Biochemist: The site on this DUF953 domain-containing protein from an unclassified Gemella is mostly loops, with arginines and acidic side chains beside small hydrophobic patches. How can a nanobody satisfy the charges while covering the greasy parts?

The target sequence is: MMQTFEENIKNFLKIISDDAQNKLSTEEGAIVFVGRSSCPFCRKFAPKLKNVVDQLEKNVYFVDSENVFDNNLVSFREKYNIKTVPALLILKNNEVKVVMDSSLSEKEIENFILA

The starting nanobody is: QVQLVESGGGLVQAGGSLRLSCAASGRTPSIYLVGWFRQAPGKERESVAAIGLISGTAHYADSVKGRFTISRDNSKNTVYLQMNSLKPEDTAVYYCAAADDDEYGGPPIFDYWGQGTQVTVSS

A model of the two together, with the target as the first chain:
Amino acid sequence: MMQTFEENIKNFLKIISDDAQNKLSTEEGAIVFVGRSSCPFCRKFAPKLKNVVDQLEKNVYFVDSENVFDNNLVSFREKYNIKTVPALLILKNNEVKVVMDSSLSEKEIENFILA
Amino acid sequence: QVQLVESGGGLVQAGGSLRLSCAASGRTPSIYLVGWFRQAPGKERESVAAIGLISGTAHYADSVKGRFTISRDNSKNTVYLQMNSLKPEDTAVYYCAAADDDEYGGPPIFDYWGQGTQVTVSS
Repeated sequence: MMQTFEENIKNFLKIISDDAQNKLSTEEGAIVFVGRSSCPFCRKFAPKLKNVVDQLEKNVYFVDSENVFDNNLVSFREKYNIKTVPALLILKNNEVKVVMDSSLSEKEIENFILA
Repeated sequence: QVQLVESGGGLVQAGGSLRLSCAASGRTPSIYLVGWFRQAPGKERESVAAIGLISGTAHYADSVKGRFTISRDNSKNTVYLQMNSLKPEDTAVYYCAAADDDEYGGPPIFDYWGQGTQVTVSS
């Protein structure tokens, strides 16, 4: 069954970019998804991400790239070289890994999160 | 080329209500976000509210939460700002503006602006 972007991300924890930067600096294993519902690639990626993190019983932090009140979004994206959305980030072993590829399979998303 | 025209401004007593309209013509499919901004004399322009045209998701400044409601009617290419419980500090010229989606999904950049409509709230 196809669900809306909003339904797919409803269990993600919406945060602003400053909070996401803190999580990616301090919370080992923190997963951050950057996107917006207007982006067709984000609508393709979100259900796959949801399925993977539900299976793994992991939380996802969501940064909404259409939030005009997130004043540090540009700086946040520059810091982590986030050129496009959807973007998936994880803090692993004091290193932030980033992928920007809506065509990843659920297995490839799982591998990214667990590697 | 998108053109934005605001309407609905005027003079109202404190505690009153106004509904602003932002009518768009020439809209392209890539316009995804419409916002309301305001500028009082001698102050910098500030964001008031914004709505995603596809998502329907509304965003508000803290100063207007609970009093203002942004909404859209895509069939009329129009965005509305319902302003309730108005205060003298809401006095400003109100502008609507639109952000065009870029190929890269970058942050919102409001390139299209209306001419503004005056809202005056008397005590």

Structural biologist: We can follow that through mutations, each trial building on the best design so far. All structures and binding effects here come from computation, not measurement. Numbering is sequential along each chain, not by an antibody scheme. Mutated residues are the nanobody's, and their contact partners are the target's.

Biochemist: The first trial makes Y32->F, D101->E and G105->A. In CDR1, Y32 rests on target R36 and S38. In CDR3, D101 forms a salt bridge with R36, and the G105 backbone hydrogen-bonds to R77. Is predicted binding better, worse or tied?

Structural biologist: Better, so all three carry forward. F32 keeps its partners, E101 keeps the bridge and adds a hydrogen bond to S38, and A105 touches C39 while its backbone switches to R36. Nanobody L33 and H59 also gain contact with target E66. Glutamate's longer reach may help, though no mutation is isolated.

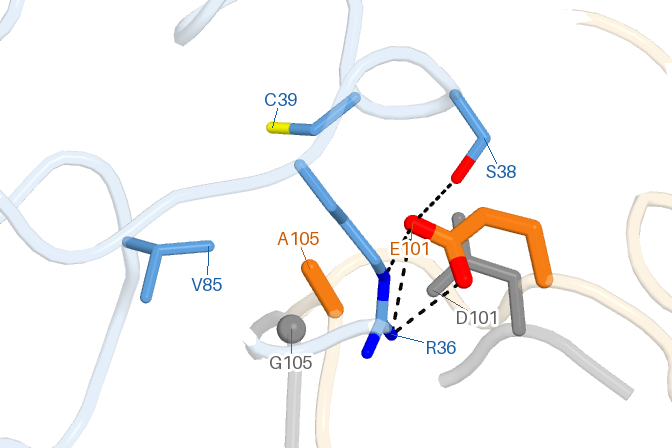
G105->A and D101->E near R36, S38 and C39, with old side chains gray, new ones orange and target residues blue. The close-ups each come from a single predicted structure, whose polar contacts are dashed; the description keeps to bonds found in a majority of the models.

Biochemist: Next come F32->L, G106->N and P107->W. F32 lies on R36 and S38, the G106 backbone bonds to R36, and P107 touches V74. Is this predicted to bind worse than the best design so far?

Structural biologist: Yes, far worse, with no reliable bound structure. Replacing glycine and proline together may reshape CDR3.

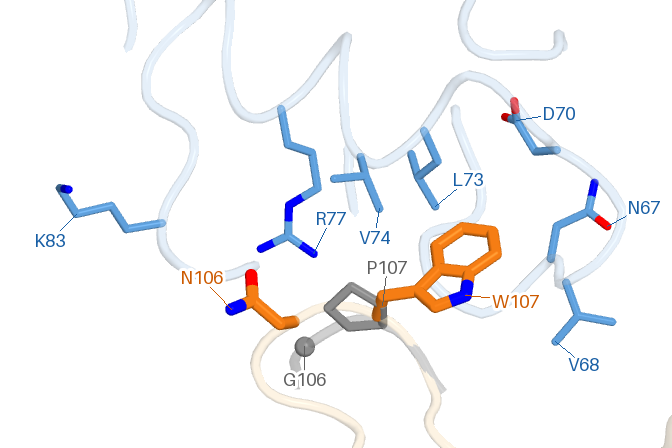
P107->W and G106->N near target V68, V74 and R77.

Biochemist: Are S55->E, T57->H and F110->V deleterious? In CDR2, S55 hydrogen-bonds to E66, and T57 grazes K14 and E66. In CDR3, F110 covers V68.

Structural biologist: Yes, severely in the prediction, which leaves the binding mode unresolved. A carboxylate beside E66 could be repelled, and valine offers less surface to V68.

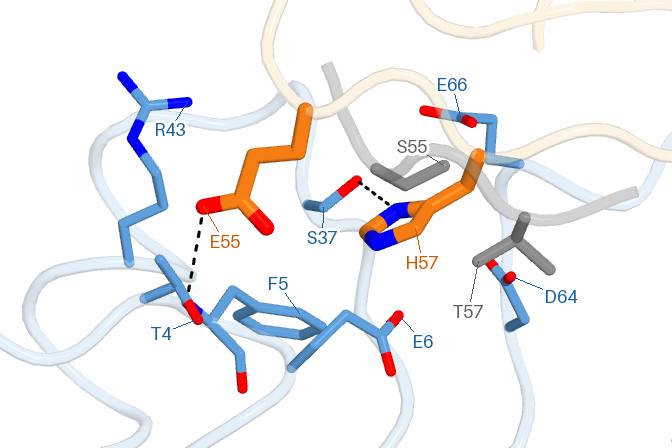
S55->E and T57->H near target E6, D64 and E66.

Biochemist: How would you describe the impact of F32->L with S55->F, replacing the ring on R36 and S38 and the hydroxyl bonded to E66?

Structural biologist: Most likely very negative; no convincing complex is predicted. Position 55 may lack room for a ring, or position 32 may need one.

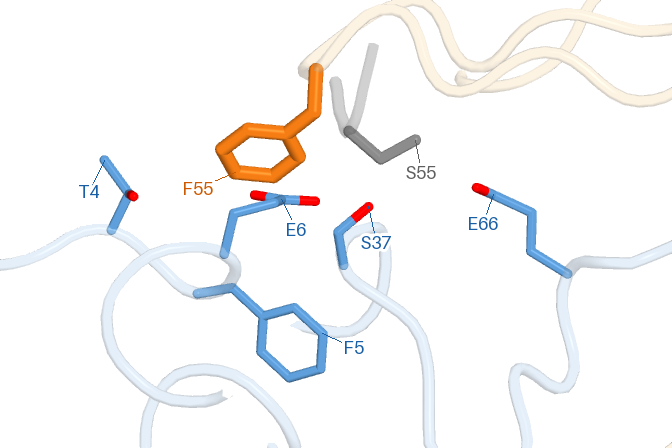
S55->F near target E6, S37 and E66.

Biochemist: What do G52->P and P108->A do? G52 in CDR2 brushes E66, and P108 in CDR3 sits against V68.

Structural biologist: They sharply weaken predicted binding, and the placement becomes uncertain. Proline may force an unsuitable backbone at the base of CDR2.

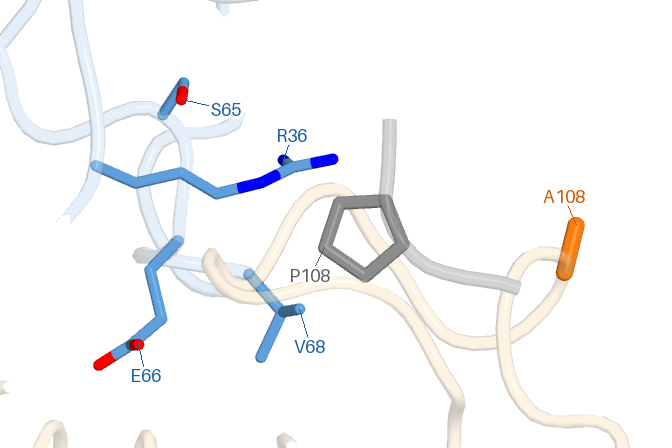
P108->A, overlaid on the earlier pose, near target E66 and V68.

Biochemist: P108 and F110 both lean on V68. Would you tag P108->V with F110->Y as better, worse or a tie?

Structural biologist: Better, by prediction, and both are kept. V108 still meets V68, while Y110 only skims it. Branched valine suits a hydrophobic partner, but the contacts don't explain the gain.

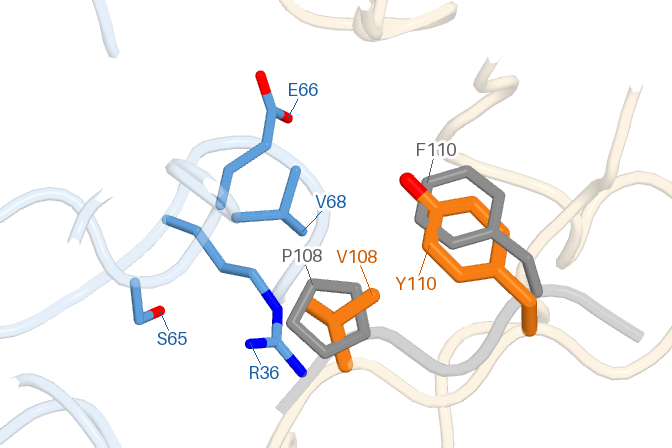
P108->V and F110->Y near target E66 and V68.

Biochemist: Now F32->T, E101->M and A105->F. F32 covers R36 and S38, E101 bonds to both, and A105 touches C39 with its backbone on R36. Is the variant worse?

Structural biologist: Yes, predicted to be far worse, without a trustworthy pose. Losing the ring at 32 or crowding the loop at 105 could be responsible.

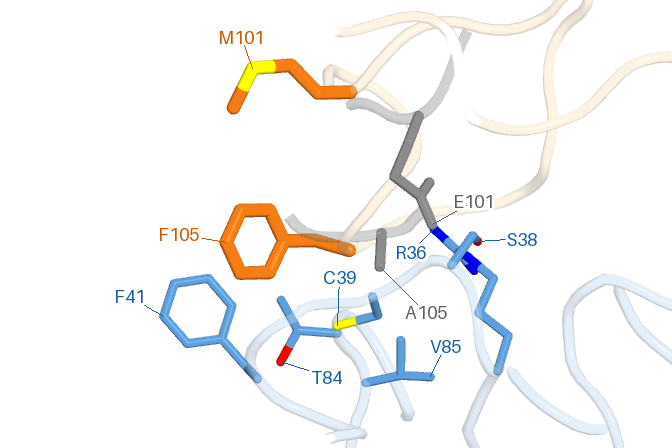
A105->F and E101->M near target R36, S38 and C39.

Biochemist: Is S55->D with E101->D deleterious? The serine bonds to E66, the glutamate to R36 and S38.

Structural biologist: Yes, strongly so in the model, which finds no dependable arrangement. The starting design accommodates D101, so I suspect the new acid beside E66 more.

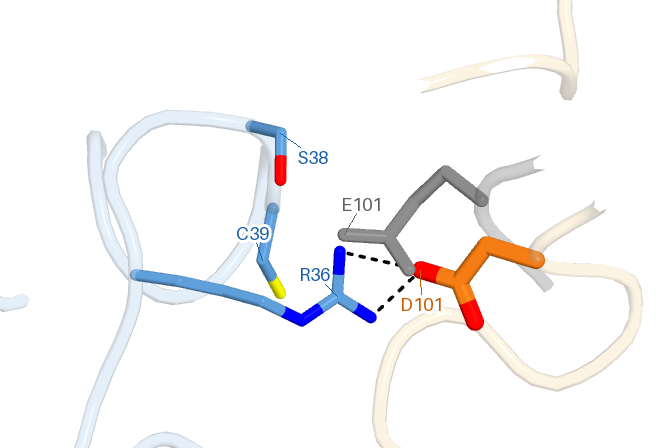
E101->D near target R36, S38 and C39.

Biochemist: What is the impact of H59->K and Y110->I? H59 in CDR2 hydrogen-bonds to E66 and lies against N67 and F69; Y110 skims V68.

Structural biologist: Very negative, the prediction suggests. K59 keeps N67 and F69 but loses E66, despite their opposite charges, and I110 has no stable partner. Nanobody L33 and S55 also lose E66, and V108 moves from V68 to R36. A few contacts appear, including a backbone bond from A105 to V85, but the rings may have held the interface in register.

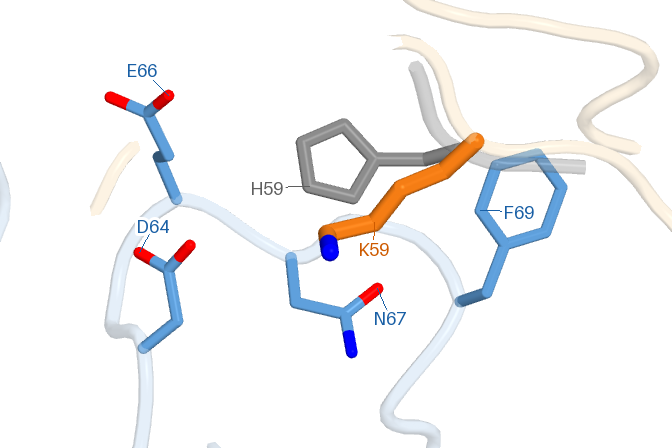
H59->K near target E66, N67 and F69.

Biochemist: What do F32->L, G52->A and Y104->R do? F32 meets R36 and S38, G52 brushes E66, and Y104 in CDR3 rests on T84.

Structural biologist: Predicted binding falls steeply, with no clear docking position. Every variant carrying L32 has fared this way, though always alongside other mutations.

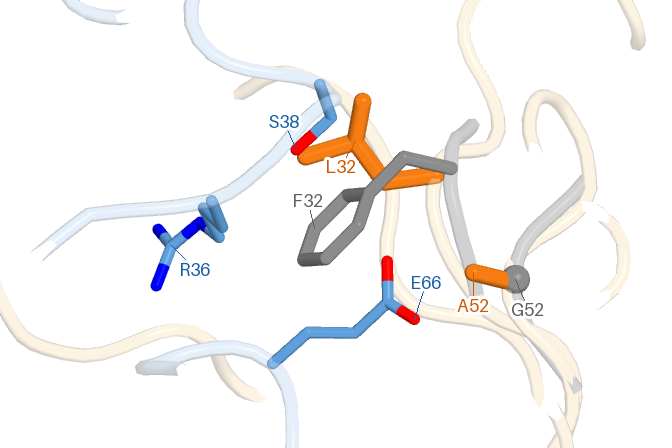
F32->L and G52->A, overlaid on the earlier pose, near target R36, S38 and E66.

Biochemist: Take L33->F, S55->T and E101->D. L33 in CDR1 touches E66, S55 bonds to it, and E101 holds R36 and S38. Better, worse or tied?

Structural biologist: Much worse in the prediction, and the pose is unreliable. Threonine keeps a hydroxyl, so added bulk around E66 is one possible cause.

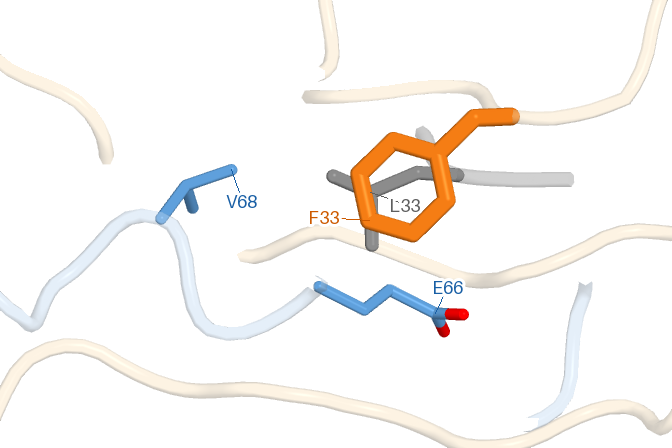
L33->F near target E66 and V68.

Biochemist: Is A105->H with Y110->T worse than the best design so far? A105 contacts R36 and C39, and Y110 grazes V68.

Structural biologist: Yes, far worse as modelled, with no credible complex. Histidine may be too large for this part of the loop, and threonine removes an aromatic surface.

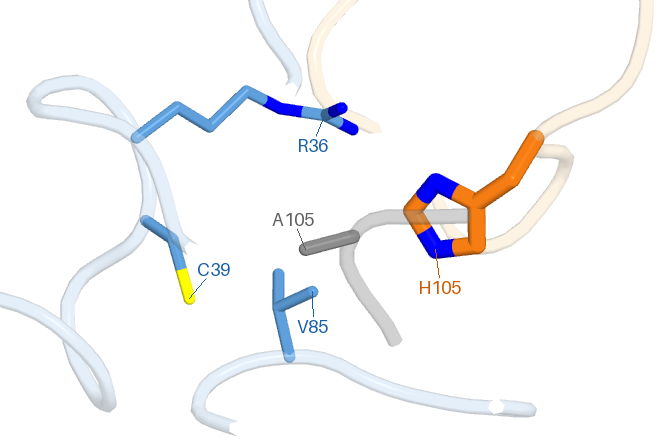
A105->H, overlaid on the earlier pose, near target R36, C39 and V85.

Biochemist: Are S55->H and E101->L deleterious, given the serine's bond to E66 and the glutamate's to R36 and S38?

Structural biologist: Yes, heavily, by prediction; the nanobody finds no definite placement. Both polar anchors change at once, so the cause is ambiguous.

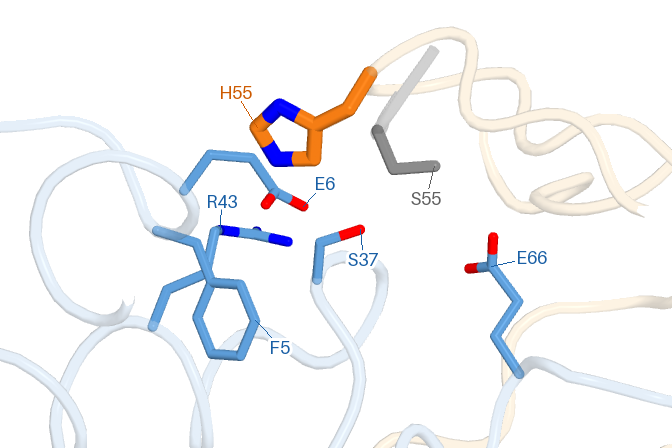
S55->H near target E6, S37 and E66.

Biochemist: How would you describe H59->W, E101->Y and A105->G? H59 spans E66, N67 and F69, E101 bonds to R36 and S38, and A105 contacts R36 and C39.

Structural biologist: Positive for predicted binding, and all three are adopted. W59 covers D64, E66, N67 and F69, Y101 rests on P40, and the G105 backbone bonds to both R36 and R77. Nanobody F32 shifts from R36 to E66, L33 loosens from E66, S55 trades its E66 bond for contact with E6, and Y110 settles on V68. The salt bridge is dispensable here, perhaps because broader aromatic packing and backbone bonds compensate.

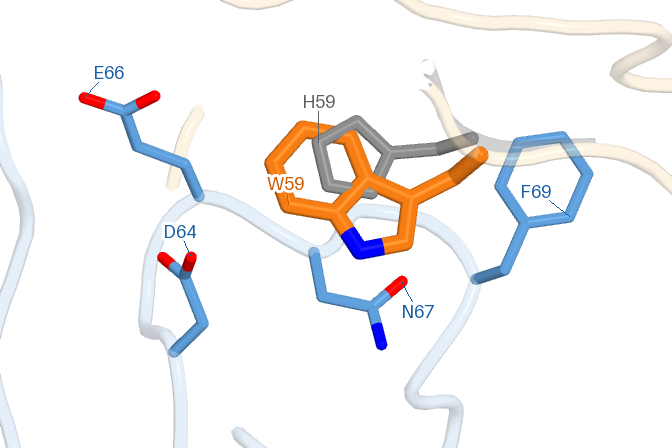
H59->W near target D64, E66, N67 and F69.

Biochemist: What do F32->W and V108->T do? F32 now lies on S38 and E66, and V108 on V68.

Structural biologist: They greatly weaken predicted binding, leaving the geometry undetermined. The indole may be too big, or threonine's hydroxyl may suit V68 poorly.

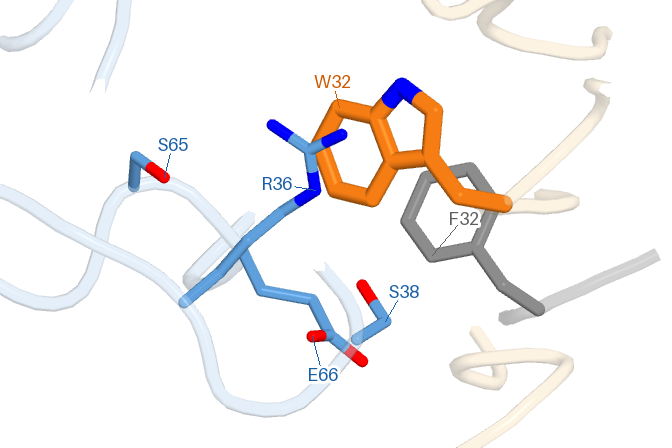
F32->W near target R36, S38 and E66.

Biochemist: Better, worse or tied for D102->G with G106->L? D102 in CDR3 just reaches R36, and the G106 backbone bonds to it.

Structural biologist: Worse in the model, though not drastically. G102 has no lasting contact, and L106 loses the R36 bond and merely grazes R77. Nanobody Y101 slides from P40 to S38, and Y104 gives up T84 and a backbone bond with V85 for C39. Moving the glycine probably rearranges the loop.

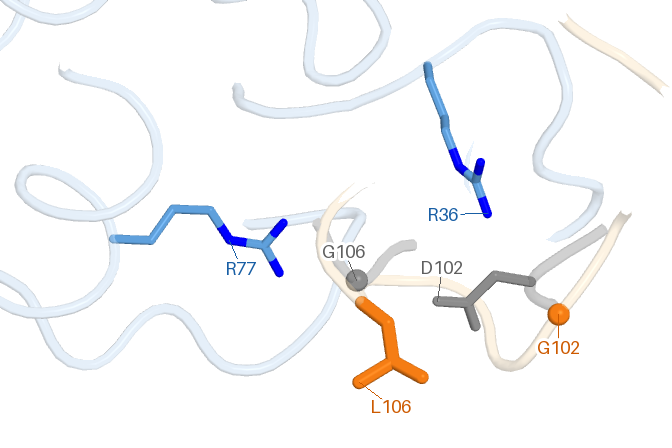
G106->L and D102->G near target R36 and R77.

Biochemist: Next are S55->H, E103->L and G105->Q. S55 touches E6, E103 in CDR3 brushes C39 and F41, and the G105 backbone holds both arginines. Is this worse?

Structural biologist: Yes, predicted far worse, with no settled pose. That fits limited room at 55 and 105, without proving either.

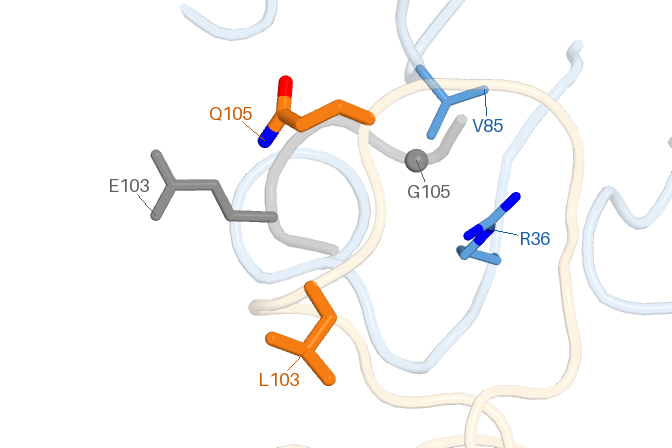
G105->Q and E103->L, overlaid on the earlier pose, near target R36 and V85.

Biochemist: Is L33->I with P107->K deleterious? L33 lightly touches E66 and V68, and P107 does likewise with R36 and R77.

Structural biologist: Yes, severely as computed, and no binding mode is dependable. Proline may brace the loop, and lysine would bring positive charge near the arginines.

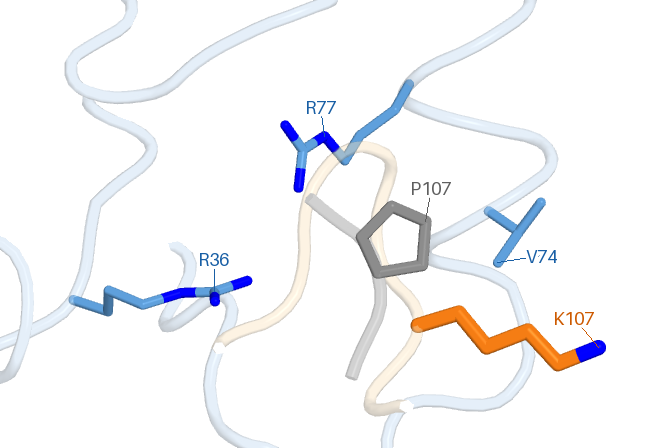
P107->K, overlaid on the earlier pose, near target R36, V74 and R77.

Biochemist: What is the impact of F32->Y, W59->H and Y110->F? F32 meets S38 and E66, W59 spans D64, E66, N67 and F69, and Y110 covers V68.

Structural biologist: Most likely very negative for predicted binding. Y32 keeps its partners and adds R36, and F110 stays on V68, but H59 loses D64 and E66, and nanobody S55 leaves E6. The smaller ring at 59 is a plausible cause, though it isn't isolated.

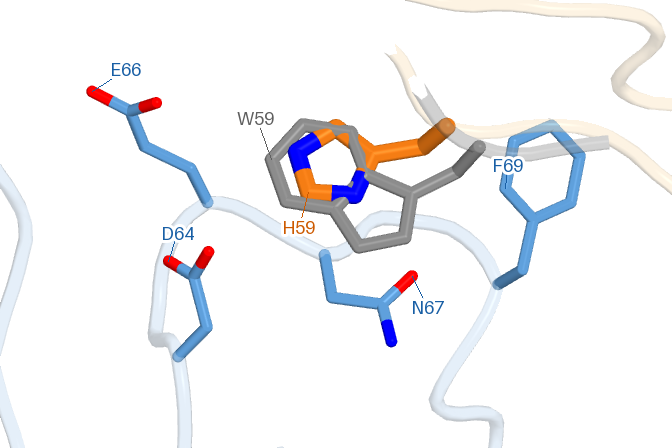
W59->H near target D64, E66, N67 and F69.

Biochemist: Which design comes out best overall?

Structural biologist: The one carrying Y32->F, H59->W, D101->Y, P108->V and F110->Y. Its modelled interface is confident, and it is predicted to bind far better than the start.

Its sequence is: QVQLVESGGGLVQAGGSLRLSCAASGRTPSIFLVGWFRQAPGKERESVAAIGLISGTAWYADSVKGRFTISRDNSKNTVYLQMNSLKPEDTAVYYCAAADYDEYGGPVIYDYWGQGTQVTVSS

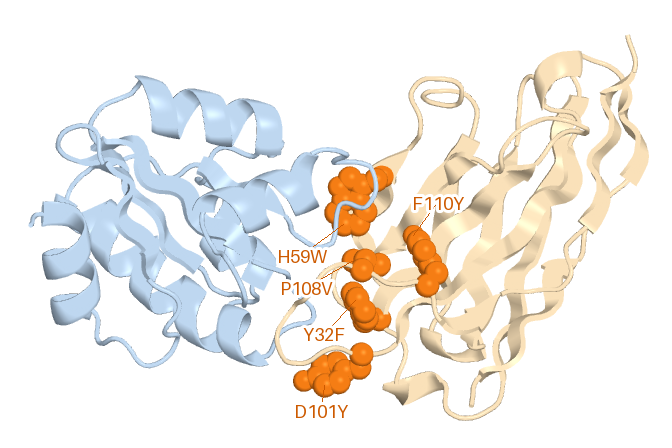
The whole final complex, with the target pale blue, the nanobody pale orange and side chains that differ from the start as orange spheres.

Biochemist: So what does this target want from a binder?

Structural biologist: The predictions favor aromatic cover around a glycine-rich loop. On the nanobody, that means tryptophan at 59 across target D64, E66, N67 and F69, phenylalanine at 32 on S38 and E66, tyrosine at 101 on P40, and tyrosine at 104 on F41 and T84, with its backbone bonded to V85. V108 and Y110 cover target V68, while I54 meets S38 and framework S47 meets F69. Glycines at 105 and 106 let the backbone engage the target's arginines without a salt bridge.

They disfavor anything larger than alanine at 105, acids or bulk in place of S55, losing the rings at 32, 59 or 110, and replacing G52, G106 or P107. Since the mutations always come in groups, each of these preferences remains an inference.